Mutating a minibinder against a bS18 acetyltransferase

The target is [ribosomal protein bS18]-alanine N-acetyltransferase from Bacillota.

Target sequence: MIREMQDRDLEAVLAIEAQAFSSHWTHQQMVYELHENTFAYLYVYEEDGIVLGYIDYWITFDTCQLASIAVSKEARRRGIAKVLMDEMIKAAEAKYCSVISLEVRMSNEPAKSLYQRYGFVEASIRKNYYSDNHEDAILMVKGLGGEW

Starting binder: MSEIQRALEKFKKMAEAFLNSKEPKKAMKELTSEFFLFSKKMITEDAFEEAKELLKAVEEALKEAKEKFPELFEKKR

Predicted complex (target, then binder):
């Protein structure tokens, strides 16, 4: 089930983050997101007390940005990422956001495929965006106005 | 000057220009989308303290915008 992230989830979330990304968030960064970043919304997906995935998205004025999403390697391909994405989209619609945006590594085909299924389209390329290997990022966007 | 300090300086200039803009809705969209994108990158690149400063500046600019242009923050439906 999906629910708001809490302090007790941080150890599991950071383990999933480290498993999913080479340049991953630290404990201090996640604490900031959870307690200090007024723009951030954080949810976990859990089953039987086990956190299997999480999402962190930011909402300002009329824009939503996906900050991070990951699913435990052992729990992938079970529809968990879709549940997490649905939560973000529902929140963005409820707040009358005009657009959702995200960045994804050029090389991350599974993530790009997921986002395309949600109606995200490639808008531009950010050259040398990721500082760990200077990989390009694709900026993908989903319009919310008039797509109902 | 570091990339982060350039971003903070650019943000402050754009926020000031926004408050004097003849097209405040457009300026607000540009302000939030550009600096949200950059803030997300900074948090993940060990520029954490500077990213917090930028996000706080964005929050303060939104409060000022709500005071000056409350119609931009009204529900559309």
């Amino acid at each position: 089930m999906i629910r708001e992230m809490q302090d007790r989830d941080l150890e599991a979330v950071l383990a999933i983050e480290a498993q999913a990304f080479s340049s991953h968030w630290t404990h201090q960064q996640m604490v900031y997101e959870l307690h200090e970043n007024t723009f951030a919304y954080l949810y976990v997906y859990e089953e039987d007390g086990i956190v299997l995935g999480y999402i962190d998205y930011w909402i300002t004025f009329d824009t939503c940005q996906l900050a991070s999403i990951a699913v435990s390697k052992e729990a992938r391909r079970r529809g968990i990422a879709k549940v997490l994405m649905d939560e973000m989209i529902k929140a963005a619609e409820a707040k009358y956001c005009s657009v959702i945006s995200l960045e994804v590594r050029m090389s991350n085909e599974p993530a790009k495929s997921l986002y395309q299924r949600y109606g995200f389209v490639e808008a531009s390329i950010r050259k040398n965006y990721y500082s760990d290997n200077h990989e390009d990022a694709i900026l993908m966007v989903k319009g919310l106005g008039g797509e109902w | 000057m570091s990339e982060i300090q350039r971003a903070l300086e650019k943000f402050k200039k754009m926020a000031e220009a926004f408050l004097n803009s003849k097209e405040p809705k457009k300026a607000m969209k540009e302000l939030t989308s550009e600096f949200f994108l950059f803030s997300k990158k900074m948090i993940t690149e060990d520029a954490f303290e500077e990213a917090k400063e930028l996000l706080k500046a964005v929050e303060e600019a939104l409060k000022e915008a709500k005071e000056k242009f409350p119609e931009l923050f009204e529900k559309k439906r």

Nothing here is measured at the bench: every structure and every effect on binding is a computer prediction.

The first mutant pairs T32V with L55V. Binder T32 grazes target T60 and F61, while L55 rests on target Y32, F39 and W58. When you put both into the binder, predicted affinity holds, so the starting design remains the running best. V32 packs against T60 and F61, and the shorter V55 keeps only F39, so a gain may be offsetting a loss.

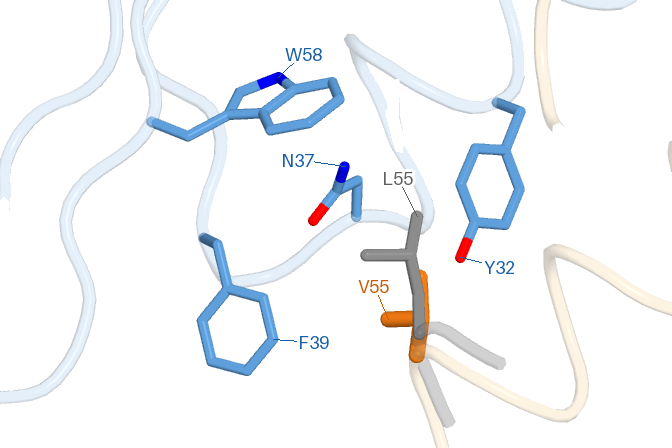
L55V beside target Y32, N37, F39 and W58, with the old side chain in gray, the new one in orange and target residues in blue. Throughout, dashed lines are the polar contacts of just the one model drawn; the text follows the consensus of the predictions, so the two can differ.

Next, T32V comes with F35E, which replaces a phenylalanine that has no stable target contact. Predicted binding is flat against the running best, and neither is kept. V32 leans on target F61, and E35 finds no steady partner.

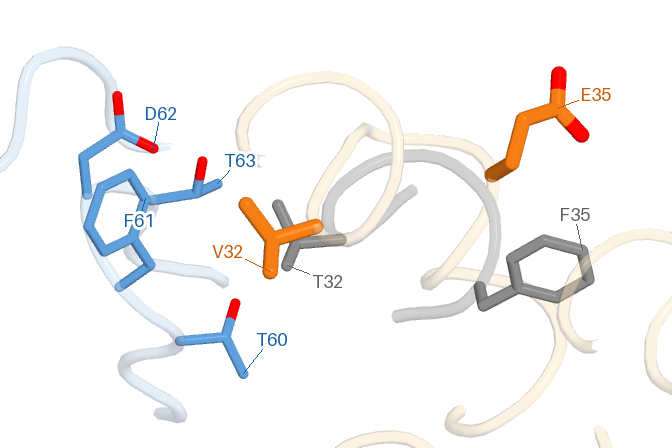
T32V and F35E near target T60, F61, D62 and T63.

F35E returns with T44E, where the threonine sits against target W25. This variant is predicted to bind more strongly and becomes the running best. The pose shifts: E44 lies against target S131, and binder L37 reaches target T60 and hydrogen-bonds through its backbone to Q65. E35 still has no steady contact, and the shift may matter more than either side chain.

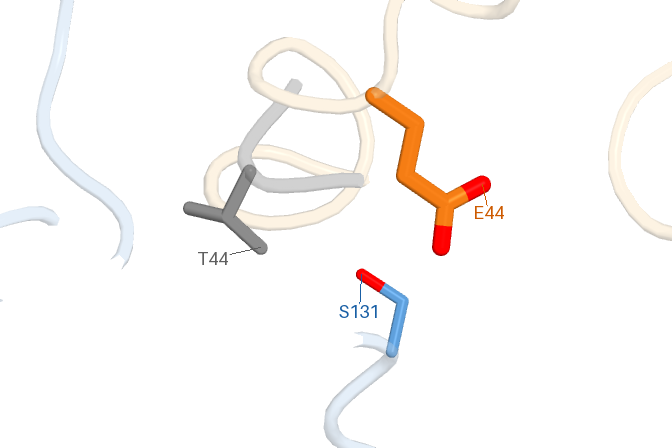
T44E and target S131, with the old binder overlaid on the new pose.

L55R and L62W change leucines that touch target F39, with L55 also on W58. When you put them in, predicted affinity falls. R55 meets target Y32, N37 and F39, and W62 spans F39 and F61. This aromatic surface may be a poor home for a charge or for so much bulk.

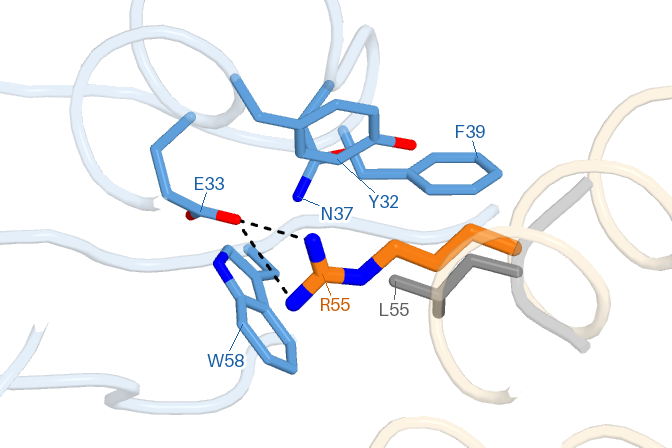
L55R among target Y32, E33, N37, F39 and W58.

L37A and F48L trim two hydrophobic side chains. Binder L37 lies on target W58 and T60, and F48 on target Q28, Q29 and Y32. Predicted binding is far below the running best, with no reliable placement of the binder. Lost packing is a plausible cause, though either mutation could be responsible.

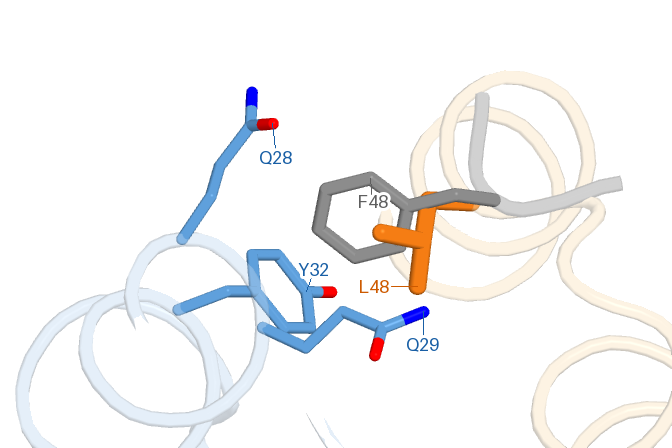
F48L by target Q28, Q29 and Y32, with the mutant overlaid on the earlier pose.

Then come M42I and K75R. Binder M42 packs against target Y32 and W58 and makes a backbone hydrogen bond to Q29, while K75 rests on target Y96. This variant is a much weaker binder in the prediction, and its position is uncertain. Branched isoleucine may fit badly where flexible methionine sits, but the arginine is not ruled out.

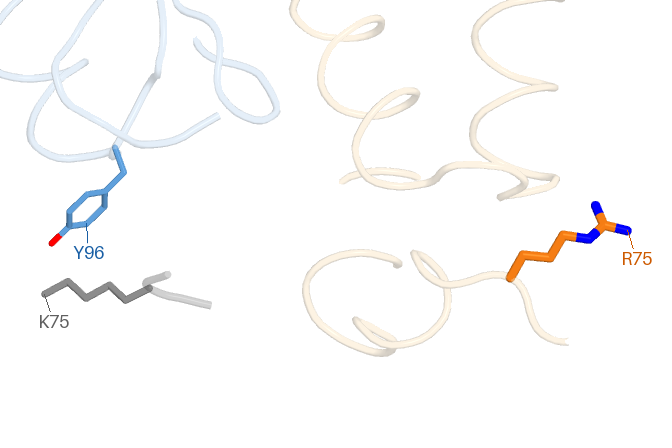
K75R by target Y96, with the mutant overlaid on the earlier pose.

K29W and K75L replace two lysines. Binder K29 touches target F61 and W148 and forms a salt bridge with D62, and K75 lies on Y96. With both in, predicted affinity holds, and the running best stays. The pose shifts, W29 settles on target V99, and L75 keeps Y96. The salt bridge seems replaceable, at least in this pose.

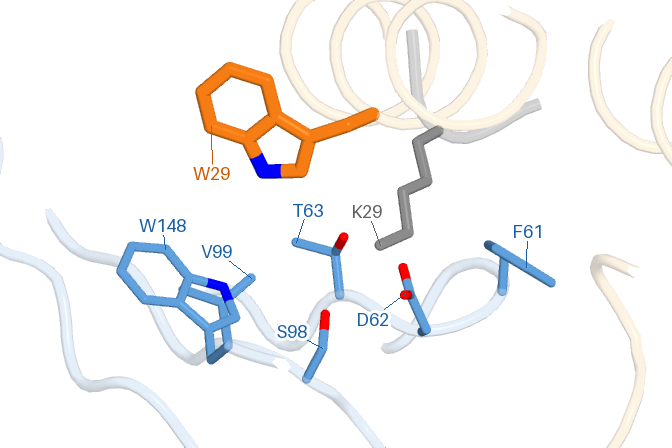
K29W among target F61, D62, T63, S98, V99 and W148.

L37K and S39N alter residues that both touch target W58 and hydrogen-bond to Q65, L37 through its backbone. Predicted binding is down on the running best. In a shifted pose, K37 only brushes target Q65 and R126, and N39 hardly reaches W58. The loss of snug packing probably costs the pair.

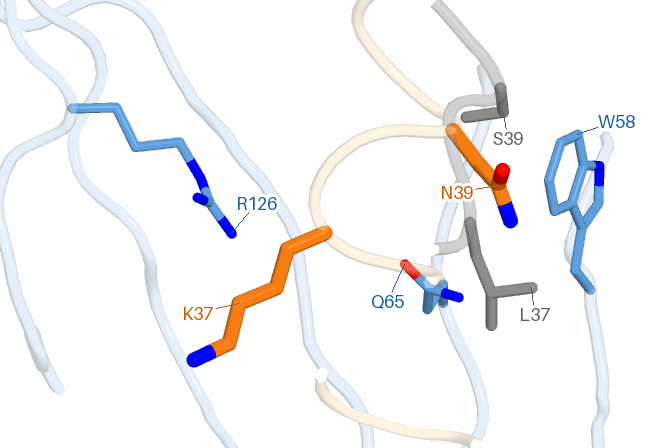
L37K and S39N near target W58, Q65 and R126, with the old binder overlaid on the new pose.

T32V is now paired with S39Q. Binder T32 touches target F61, and S39 contacts target W58, A67 and Q65. The variant is predicted to be a stronger binder and takes over as the running best. The pose moves, V32 covers target T60 and F61, and Q39 skims target Y32, N37 and W58. Binder K25 gains a salt bridge to target E147, and K29 a hydrogen bond to S98. Earlier T32V mutants were flat, so the glutamine or the combination may matter.

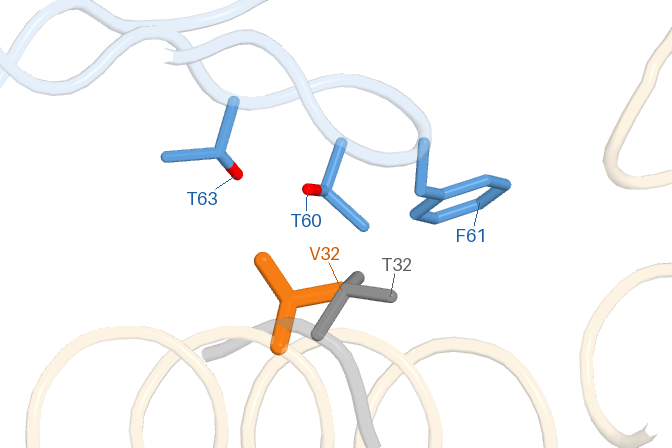
T32V beside target T60, F61 and T63.

L55I and V58A change two residues on target F39, with L55 also touching N37. When you put them in, predicted affinity holds, and neither is carried forward. I55 and A58 keep those contacts, suggesting that this patch accepts various modest hydrophobic side chains.

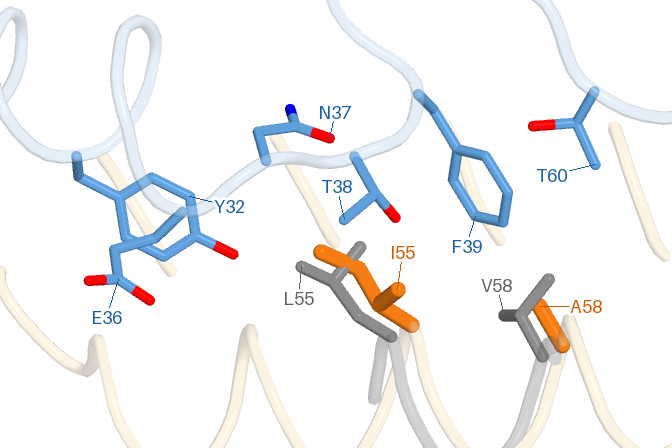
L55I and V58A near target Y32, E36, N37, T38, F39 and T60.

F38L comes with L55V. Binder F38 has no lasting target contact, and L55 sits on target N37 and F39. Predicted binding is up, making this the running best. L38 stays off the interface and V55 keeps only F39. Binder E35, I43 and K52 gain contacts with target F39, W58 and E36 respectively, while the K25 salt bridge goes. Smaller side chains may let the helices settle differently, but the contacts offer no clear explanation.

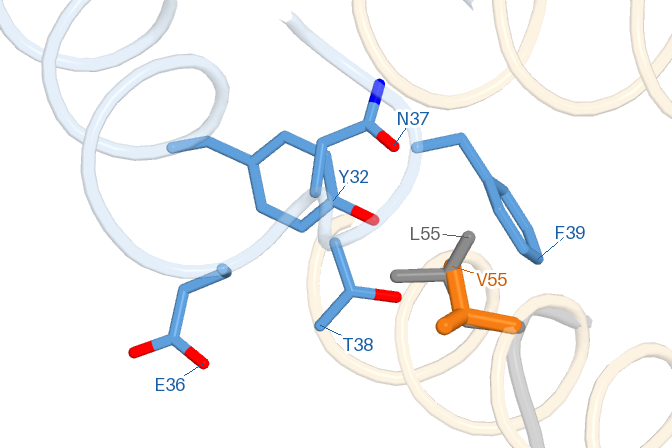
L55V near target Y32, E36, N37, T38 and F39.

Next are E35F and Q39K. Binder E35 lies against target F39, and Q39 now hydrogen-bonds to target Y32 and packs on W58. This variant is predicted to bind far more weakly. F35 touches target F39 and T60, and K39 hydrogen-bonds to N37 instead. Binder I43 loses W58, so a charge beside that ring may be disruptive, though the phenylalanine could share the blame.

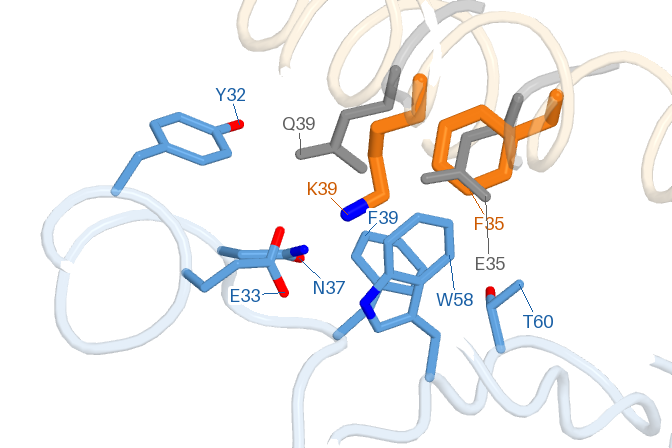
Q39K and E35F among target Y32, E33, N37, F39, W58 and T60.

E35K reverses the charge beside target F39, and K76F replaces a lysine that grazes target E147 and W148. With these in the binder, predicted affinity falls. K35 adds a hydrogen bond to target T60, and F76 packs against F61, D62 and Y96. Perhaps this fails to repay what is lost: binder Q39's bond to Y32 and E59's packing on F39.

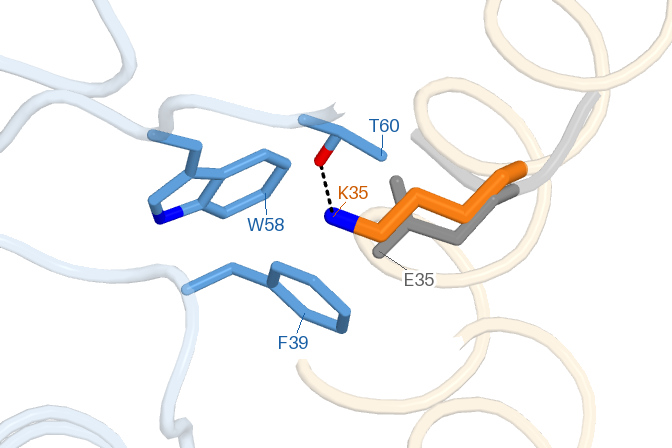
E35K beside target F39, W58 and T60.

D46G and E74P both fall in binder loops. D46 hydrogen-bonds to target Q29, and E74 just reaches target W148. Predicted binding is down against the running best. G46 loses that bond, and P74 meets target Y96 as binder K75 leaves it. The missing bond or altered loop shapes could account for the drop.

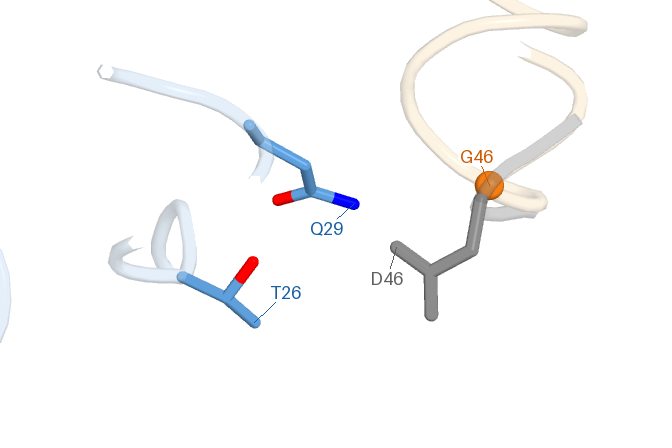
D46G near target T26 and Q29.

K25P and V32M follow. Binder K25 has no steady partner now, and V32 rests on target T60 and F61. The variant is a weaker binder in the prediction. P25 makes no stable contact, M32 keeps only T60, and binder L72 also loses F61. Poorer coverage of that ring, or proline straining the helix, may be the cause.

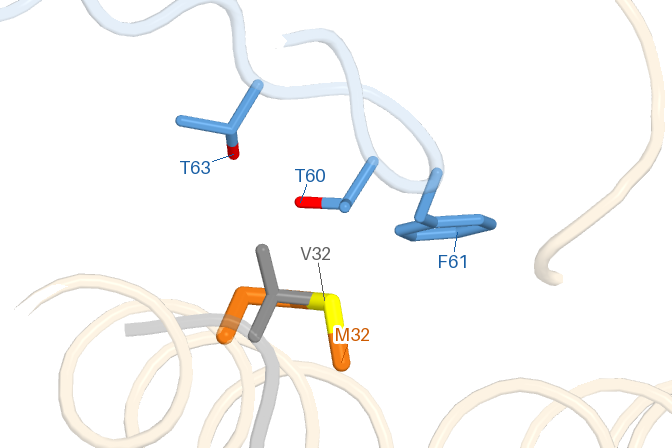
V32M beside target T60, F61 and T63.

K25R changes the same unpartnered lysine, and A51Y enlarges an alanine lying on target Y32. When you put them in, predicted affinity falls. R25 remains unpartnered, while Y51 hydrogen-bonds to target E33, N37 and W58. The pose shifts and binder F36 leaves W58, so the tyrosine probably makes room at its neighbors' expense.

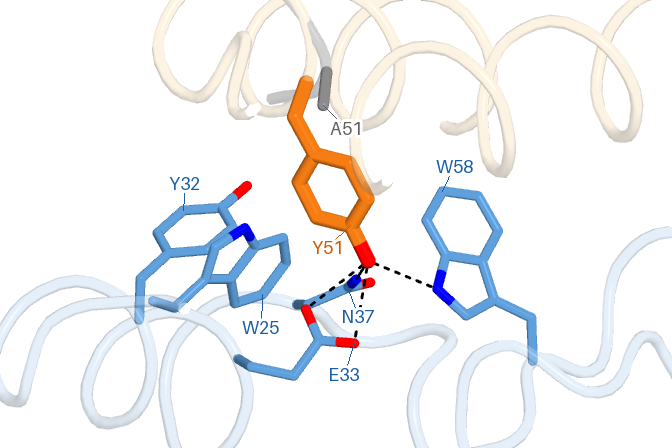
A51Y among target W25, Y32, E33, N37 and W58, with the old binder overlaid on the new pose.

K25E reverses that lysine's charge, and F36M replaces a ring packed against target W58 and Q65. Predicted binding is down on the running best. E25 has no steady contact. M36 spreads along the target strands from W58 to Q65, but binder V32 and L72 lose F61, and Q39 loses its bond to Y32. The rigid ring may hold the helix in place better.

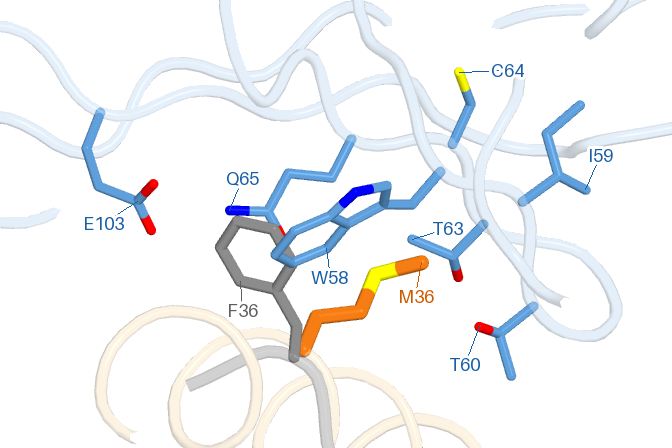
F36M among target W58, I59, T60, T63, C64, Q65 and E103.

K52N and V58E replace residues touching target E36 and F39 respectively. This variant is predicted to bind more weakly. N52 hydrogen-bonds to target Y32 and E58 to T60, while binder Q39 and E59 lose their bonds to target Y32 and T38. The new bonds seem only to replace old ones, and a carboxylate against F39 is probably costly.

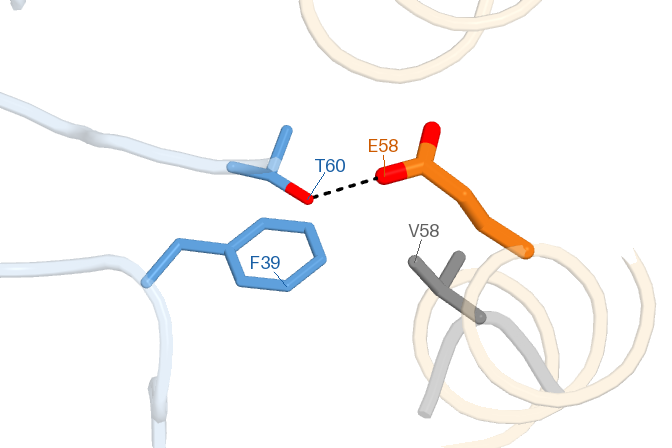
V58E beside target F39 and T60.

The best design overall carries T32V, F35E, F38L, S39Q, T44E and L55V. It is predicted to bind far better than the start, with a confidently modelled interface.

Final binder: MSEIQRALEKFKKMAEAFLNSKEPKKAMKELVSEEFLLQKKMIEEDAFEEAKELVKAVEEALKEAKEKFPELFEKKR

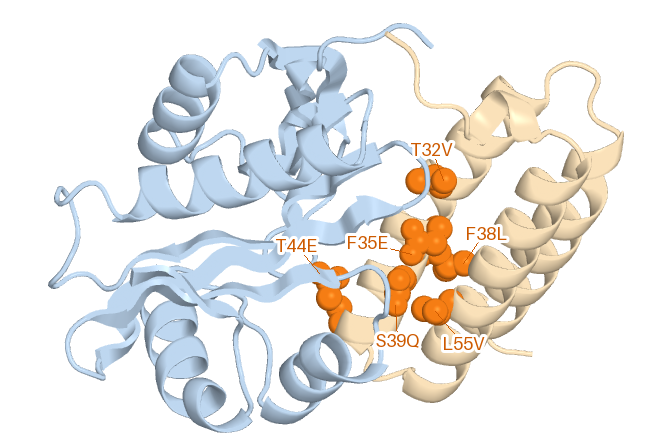
The final complex, with the target in pale blue, the binder in pale orange and side chains that differ from the start as orange spheres.

The predictions favor a binder that covers this target's aromatic residues with well-fitted hydrophobic side chains. Binder F36 and I43 lie on target W58, and I43, F48 and a small A51 meet target Y32. Compact side chains at binder 55 and 58 suit target F39, while binder M28, V32, L62, L72 and F73 gather around target F61. Among polar contacts, the favored design has binder Q39 bonded to target Y32, D46 to Q29, E59 to T38, and K29 to D62 and S98. It also keeps glutamates at binder 35 and 44.

The predictions disfavor mutants that put a charge at binder 37, 39, 55 or 58, add bulk at 32, 51 or 62, shrink 37 or 48, or replace E35, F36, M42 or D46. Mutations come in pairs throughout, so each warning is tentative. Extra contacts alone are a poor guide, since several mutants gain them while predicted binding falls.